# Editing a helical minibinder against a glycine cleavage system H protein

The binder covers a mixed surface on the probable glycine cleavage system H protein of Candidatus Methanomassiliicoccus intestinalis. Strands supply a valine, a tyrosine and a glutamate, and loops add an isoleucine and more acidic side chains. A short, mostly helical stretch offers an asparagine and a leucine. The site therefore combines nonpolar patches with negative charge.

Target sequence: MADGNEVRDDRYYSKTHEWILIEGDTAKIGMTDYAQEQMSELVYAELPAVGKKYQQGDLFGQVESIKTVAAVNCPADCEVMEINSEIMNDPLIINQSPYDKGWFAVVKIDKPDLSNLLNPEEYRKHIGL

Starting binder, 63 residues in three helices: DAAEEGRKARLIQALYNLENKLRKTDPRLADRFLRRIDAYAADPDVTIEQLEDLVEEVLEYVR

The two are predicted to dock like this:
Amino acid sequence: MADGNEVRDDRYYSKTHEWILIEGDTAKIGMTDYAQEQMSELVYAELPAVGKKYQQGDLFGQVESIKTVAAVNCPADCEVMEINSEIMNDPLIINQSPYDKGWFAVVKIDKPDLSNLLNPEEYRKHIGL
Amino acid sequence: DAAEEGRKARLIQALYNLENKLRKTDPRLADRFLRRIDAYAADPDVTIEQLEDLVEEVLEYVR
């Protein structure tokens, strides 16, 4: 189970706690272990639209707990190819498995701007690890 | 207002999703929650607090 301190070494991170796992011209996007712990149990998730293009920083989705509502910001320019419908039906998957089962979207990317993203060590420092 | 009604709708959807998850492990308890959820969904005067309280209650069984 996620405890808020896990950072994976295979992906990039935004300062607003989204992760992007880049695999060639596609990527997966989700929210970090730190972010899910700050939110507590998630009860609602709104995902991006399949086929829609987003720019880095655009509103990409939204998650809600009893305590709060948080925006999910797009970490890189992309086009949405697939969404994870399981987390809309069961947002607790994000709390339980933020990096594996809790992905939000598979996207197509072209030359992502990594200069505004954090590598794993930079993200650890960002969340105080 | 519109933001409040949006939050209510999302909490009601969350409750149906949680009930469906609970049904996989305790279908009789899920049936009891379903009746309460349906009552709130049909109540034009339901409050966000009532919905949040019910969400918290169901969460105890699916955590």

Structures and outcomes here are all computed rather than measured, with each effect judged by comparing how a prediction model rates the interfaces.

At the start, binder helix 1 forms salt bridges from R7 and R10 to target E64, and from K21 to target D90. Helix 3 lies against target V43, I66 and L92, and the binder's last residue, R63, pairs with target E41. Each variant is made from the working design, the best one so far, and compared with it.

## R10→Q, L18→M, K21→E and R63→Q

Together, R10→Q, L18→M, K21→E and R63→Q make the design far less likely to bind, by the model. The edits remove the positive charges that pair with target E64, D90 and E41, while binder L18 has no consistent contact to lose. The model cannot place the variant reliably. Lost charge pairing is a plausible cause, though no single edit can be blamed. The starting binder remains the working design.

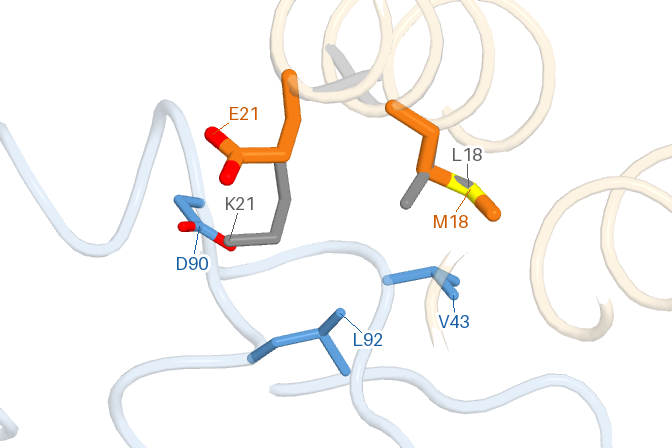
K21→E and L18→M are laid onto the earlier design's pose, with old side chains gray, new ones orange, and target V43, D90 and L92 blue. Each close-up shows one of several predicted models, with close polar atoms joined by dashes; the text counts only contacts that most of the models share.

## R7→Q

R7→Q ranks far lower. On helix 1, the arginine forms a salt bridge with target E64 and hydrogen bonds to the backbone of target S65 and I66. With glutamine, the binding mode becomes uncertain. This shorter, neutral side chain probably cannot serve both the acid and the backbone, and R7 stays.

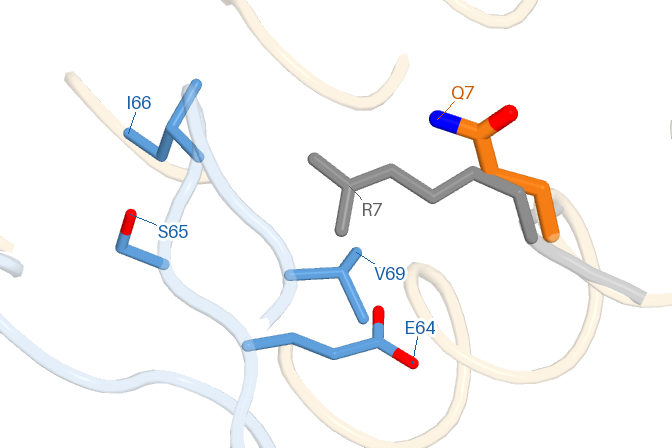
R7→Q is shown with target E64, S65, I66 and V69.

## A14→G

A14→G is expected to enhance affinity. The alanine on helix 1 rests against target V43, whereas glycine only grazes it, and binder V55 and L59 also lose their contact with that valine. These losses do not explain the gain, although removing the methyl group may let helix 1 settle more comfortably. G14 enters the working design.

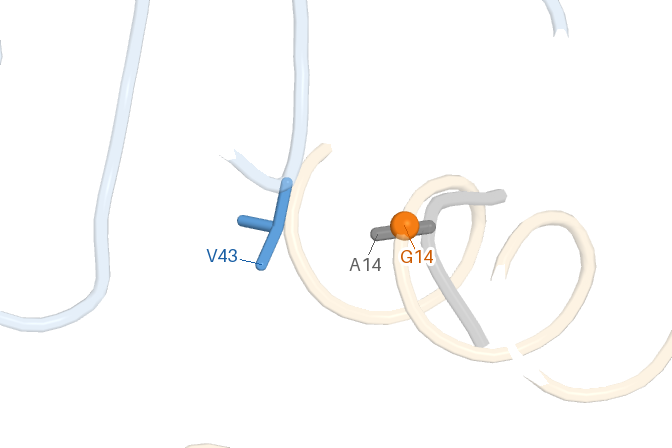
A14→G is shown beside target V43.

## E52→K

With E52→K, the ranking is essentially unchanged. The glutamate on helix 3 lies against target I66, and lysine keeps that contact while adding a hydrogen bond to the isoleucine's backbone. The extra bond brings no evident benefit in this setting, so the working design keeps E52.

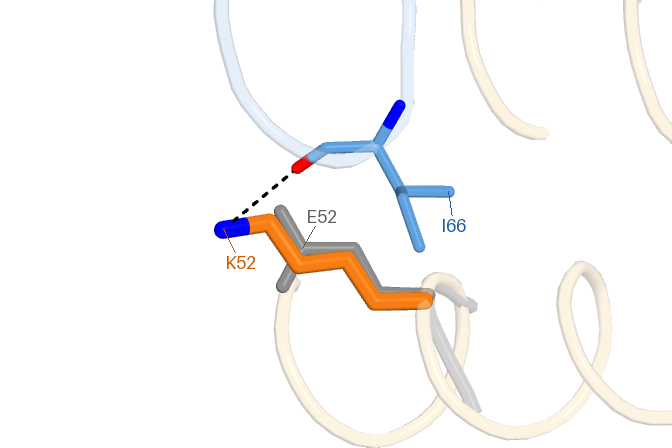
E52→K appears next to target I66.

## R10→V

R10→V is expected to reduce affinity sharply. Valine still touches target Y44 and E64 from helix 1, but it cannot form the arginine's salt bridge to E64. Binder R63 also sits less snugly against target E41. Covering an acid without giving it a polar partner is probably costly, and the edit is dropped.

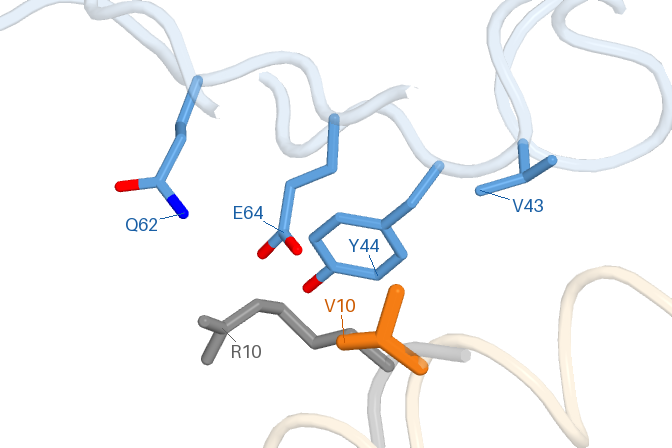
R10→V is drawn among target V43, Y44, Q62 and E64.

## G14→V, K21→R, R32→E and L59→Y

The variant carrying G14→V, K21→R, R32→E and L59→Y ranks far below the working design. Beforehand, binder G14 skims target V43, binder K21 meets target D90 and L92, and binder L59 meets target E41 and L92. Binder R32, on helix 2, has no regular partner. No reliable complex emerges afterwards. Extra bulk at the interface may be responsible, but the edits cannot be separated, and none is kept.

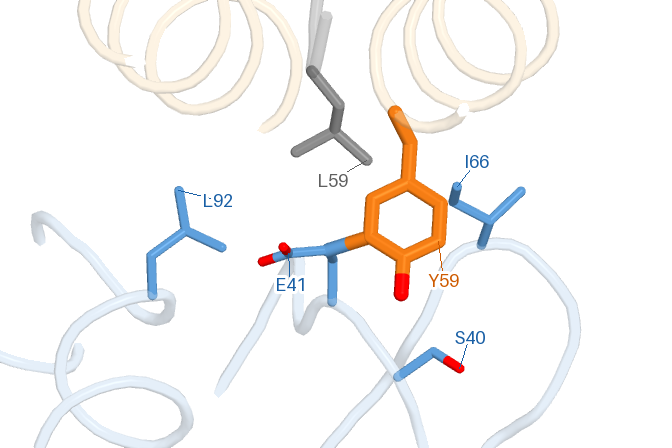
L59→Y is shown with target S40, E41, I66 and L92.

## L18→M

L18→M is expected neither to help nor to hurt. This helix 1 leucine only brushes target V43 and L92, and methionine brushes V43 alone. Close contact also fades between binder K21 and target L92, and between binder R63 and target E41. The position seems peripheral enough to accept either nonpolar side chain, and L18 remains.

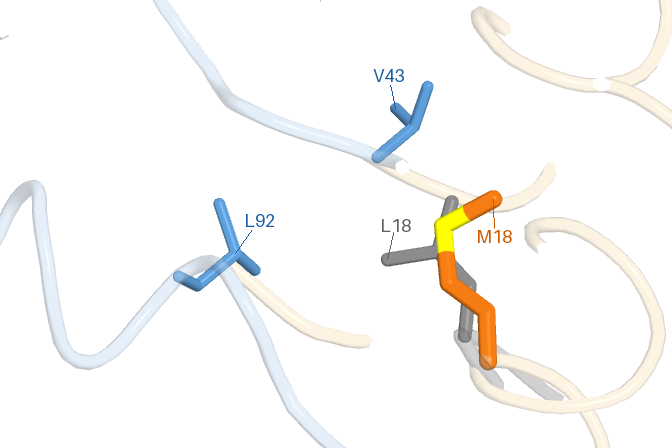
L18→M appears with target V43 and L92.

## R10→H

By the model, R10→H makes the design more likely to bind. Histidine still lies against target Y44 and E64, and it replaces the salt bridge with hydrogen bonds to both. Binder R63 loses its snug fit against target E41 but keeps its salt bridge. Taken with the valine result, this suggests that position 10 needs polar bonding more than a full positive charge. H10 is carried forward.

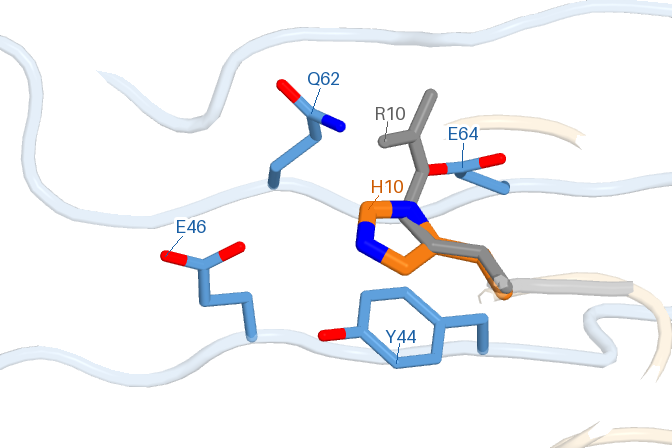
R10→H is drawn with target Y44, E46, Q62 and E64.

## K21→Y, E52→H, E56→S and R63→M

Combining K21→Y, E52→H, E56→S and R63→M is expected to hurt badly. Binder K21 and R63 supply the salt bridges to target D90 and E41, while binder E52 and E56 rest against target I66. With all of them replaced, the model finds no dependable placement. Losing the salt bridges is a reasonable explanation, though this variant does not isolate it. The working design is unchanged.

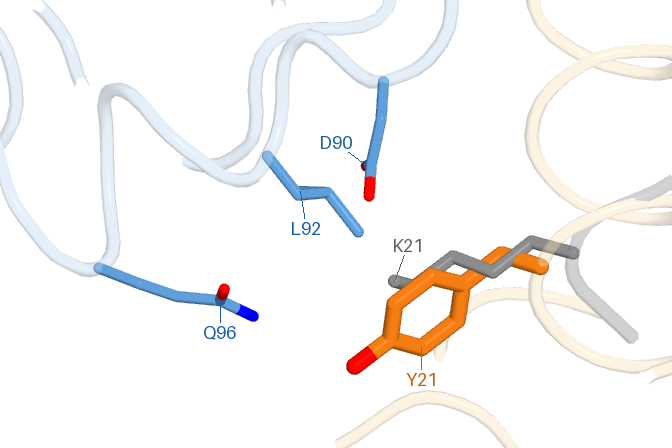
K21→Y is shown near target D90, L92 and Q96.

## E52→L

E52→L ranks about level with the working design. Leucine leans on target I66 much as glutamate does. Elsewhere, binder R7 loses its hydrogen bond to the backbone of target I66, binder V55 loses contact with the same residue, and binder K21 comes away from target L92. Any benefit of a more nonpolar side chain may be offset by these shifts, and the edit is not adopted.

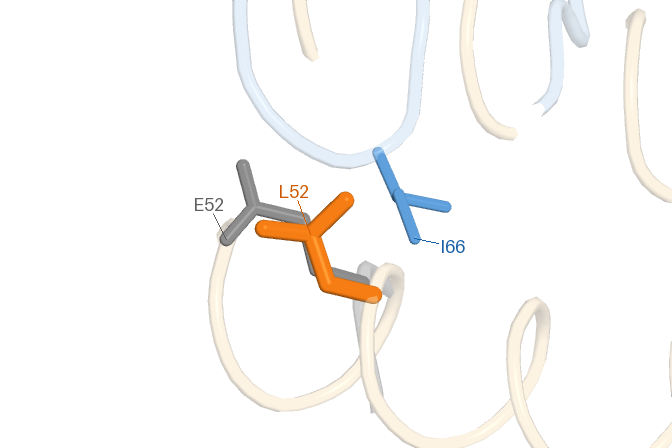
E52→L is drawn beside target I66.

## E52→K with H10 in place

Made on the design that now carries H10, E52→K ranks higher. As before, lysine keeps the glutamate's contact with target I66 and adds a hydrogen bond to its backbone. The contacts do not explain why the same edit is neutral earlier. The two backgrounds differ only at binder position 10, so the value of this lysine may depend on that residue. K52 joins the working design.

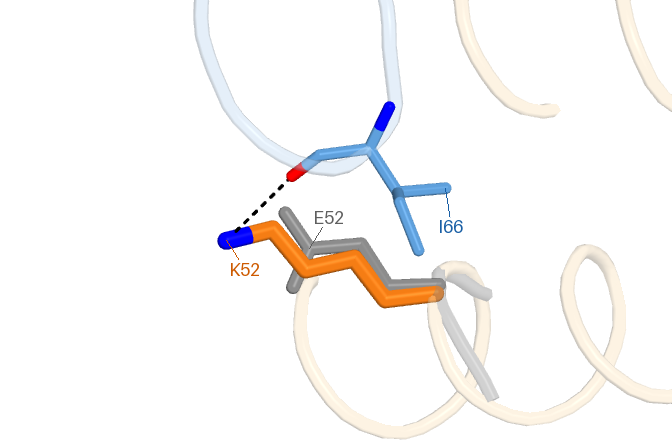
E52→K is shown with target I66.

## G14→I

G14→I leaves the design much less likely to bind, by the model. Glycine makes only glancing contact with target V43, and with isoleucine the binder has no well-defined position on the target. A bulky, branched side chain probably pushes helix 1 away, a reading that also fits glycine ranking above alanine. G14 is retained.

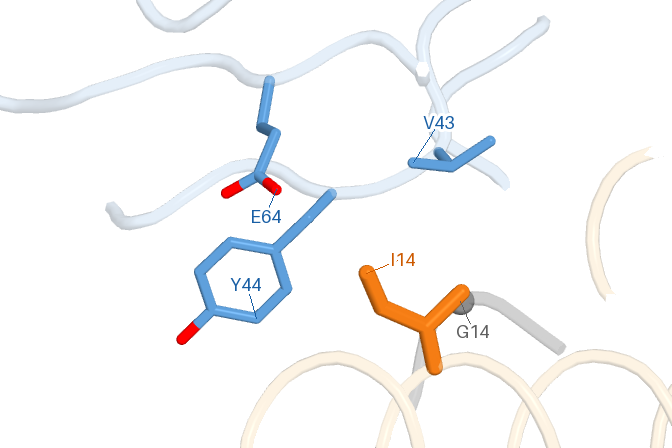
G14→I appears with target V43, Y44 and E64.

## L29→A, D31→E, Y40→F and V55→I

As a set, L29→A, D31→E, Y40→F and V55→I are expected to help. The first three lie on helix 2 and have no lasting contact with the target before or after. On helix 3, V55 touches target I66, and the larger isoleucine reaches target V43 as well. Better filling of this nonpolar patch is a plausible explanation, but V55→I is not tested alone, so the gain belongs to the group. All four edits are carried forward.

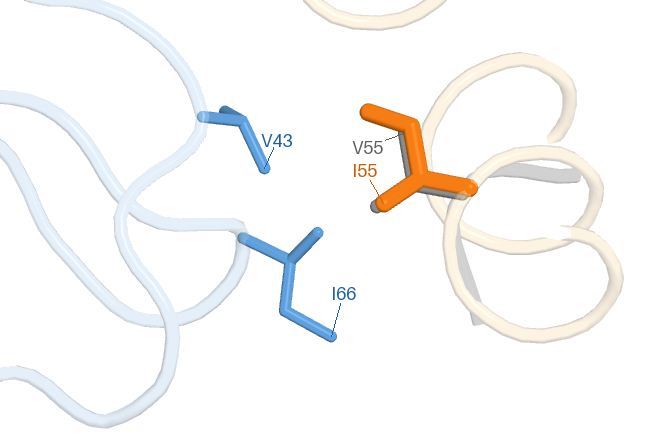
V55→I is drawn with target V43 and I66.

## K21→M

A large reduction in affinity is expected from K21→M. Methionine lies against target D90 and L92 just as the helix 1 lysine does, but the salt bridge to D90 is gone. Because the two side chains are similar in size and flexibility, the result points to the charge as the important feature. K21 stays.

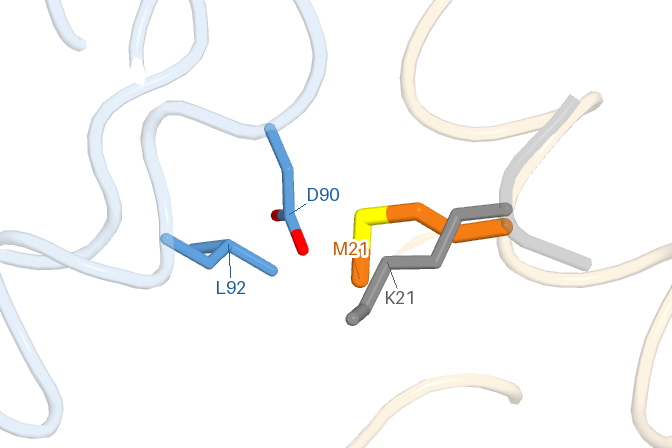
K21→M is shown beside target D90 and L92.

## D1→S

D1→S makes no appreciable difference to the ranking. Neither side chain engages the target consistently from the binder's N-terminal loop. Binder L59 gains contact with target L92, without evident benefit, and the working design keeps D1.

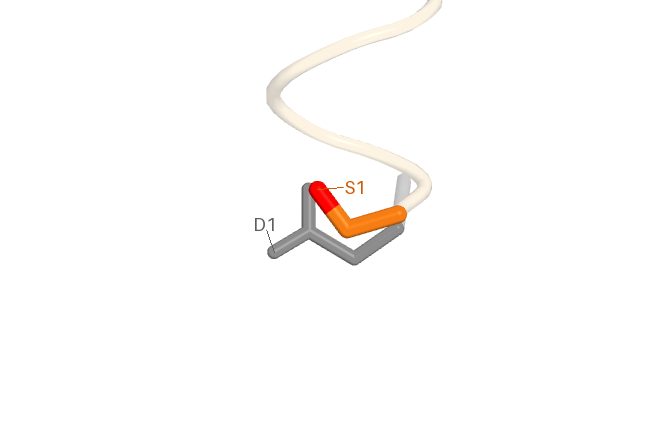
D1→S is shown with no target residue near enough to draw.

## V58→A

The V58→A variant is about as likely to bind as the working design, by the model. Although position 58 is on helix 3, neither valine nor alanine holds a contact with the target, which probably explains the tolerance. Binder L59 again picks up target L92. The edit is left out.

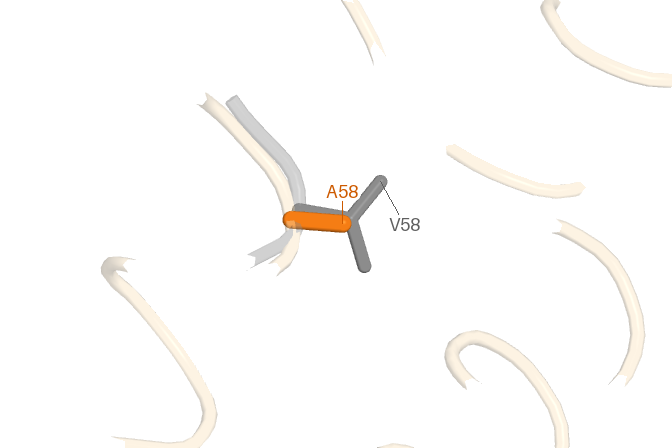
V58→A is drawn without target residues, as none lies close enough.

## Y61→R

Y61→R is expected to leave affinity about where it is. Near the end of helix 3, neither tyrosine nor arginine finds a regular partner on the target. Added positive charge seems to offer little without an acid to pair with, and Y61 remains.

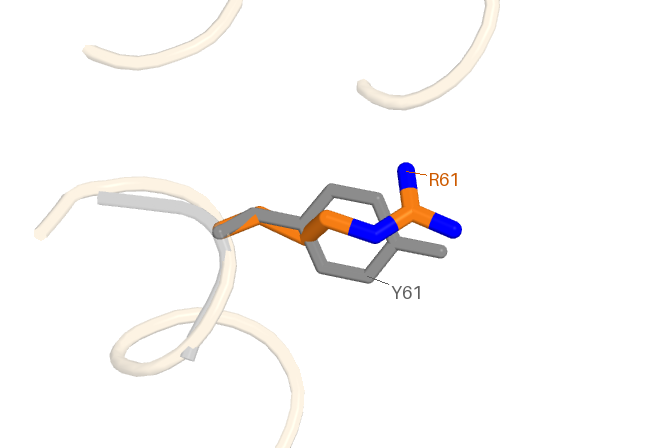
Y61→R appears with no target residue in drawing range.

## K21→E

K21→E ranks far lower. The lysine's salt bridge to target D90 and its contact with target L92 give way to a negative charge close to D90. Binder L18 gains contact with target L92, but binder K52 loses its hydrogen bond to target I66, and binder I55 comes away from target V43. Repulsion probably unsettles the interface, although the methionine variant suggests that losing the salt bridge is already very costly. The working design keeps K21.

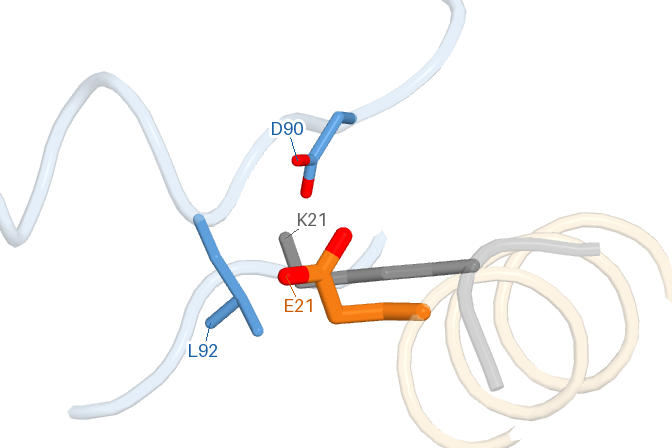
K21→E is shown with target D90 and L92.

## The final design: R10→H, A14→G, L29→A, D31→E, Y40→F, E52→K and V55→I

The best design overall carries these seven edits and ranks far higher than the starting binder. The model is confident in its interface.

Final sequence: DAAEEGRKAHLIQGLYNLENKLRKTDPRAAERFLRRIDAFAADPDVTIEQLKDLIEEVLEYVR

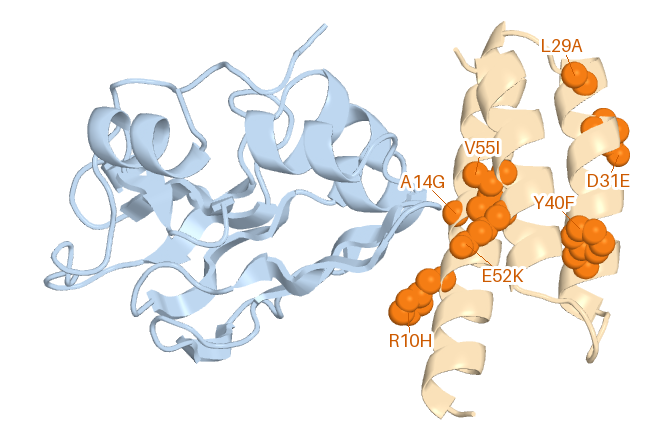
The whole final complex is shown with the target pale blue, the binder pale orange, and side chains that differ from the start as orange spheres.

## What this target wants from a binder

The predictions favor a helix 1 that gives the target's acids specific partners. That means arginine at binder position 7, reaching target E64 and the backbone of S65 and I66, and lysine at position 21, pairing with target D90. At position 10 they prefer histidine, which hydrogen bonds to target Y44 and E64. At position 14, opposite target V43, they prefer glycine. Binder Q13 also lies against target Y44, and binder N17 meets target M88 and N89, but neither is tested by an edit.

On helix 3, the predictions favor side chains gathered around target I66. Lysine at position 52 adds a backbone hydrogen bond, with a benefit seen only alongside binder H10. Isoleucine at position 55 spans target V43 and I66, though its support comes from a combined variant. Binder E56 also touches target I66, while binder L59 and R63 meet target E41, the arginine through a salt bridge. These last three are edited only in combinations, so their individual importance is unknown.

The predictions argue against removing the positive charge at binder position 7 or 21, placing an acid opposite target D90, using a nonpolar side chain such as valine at position 10, and adding bulk at position 14. Single edits at positions with little or no target contact, namely 1, 18, 58 and 61, make little predicted difference.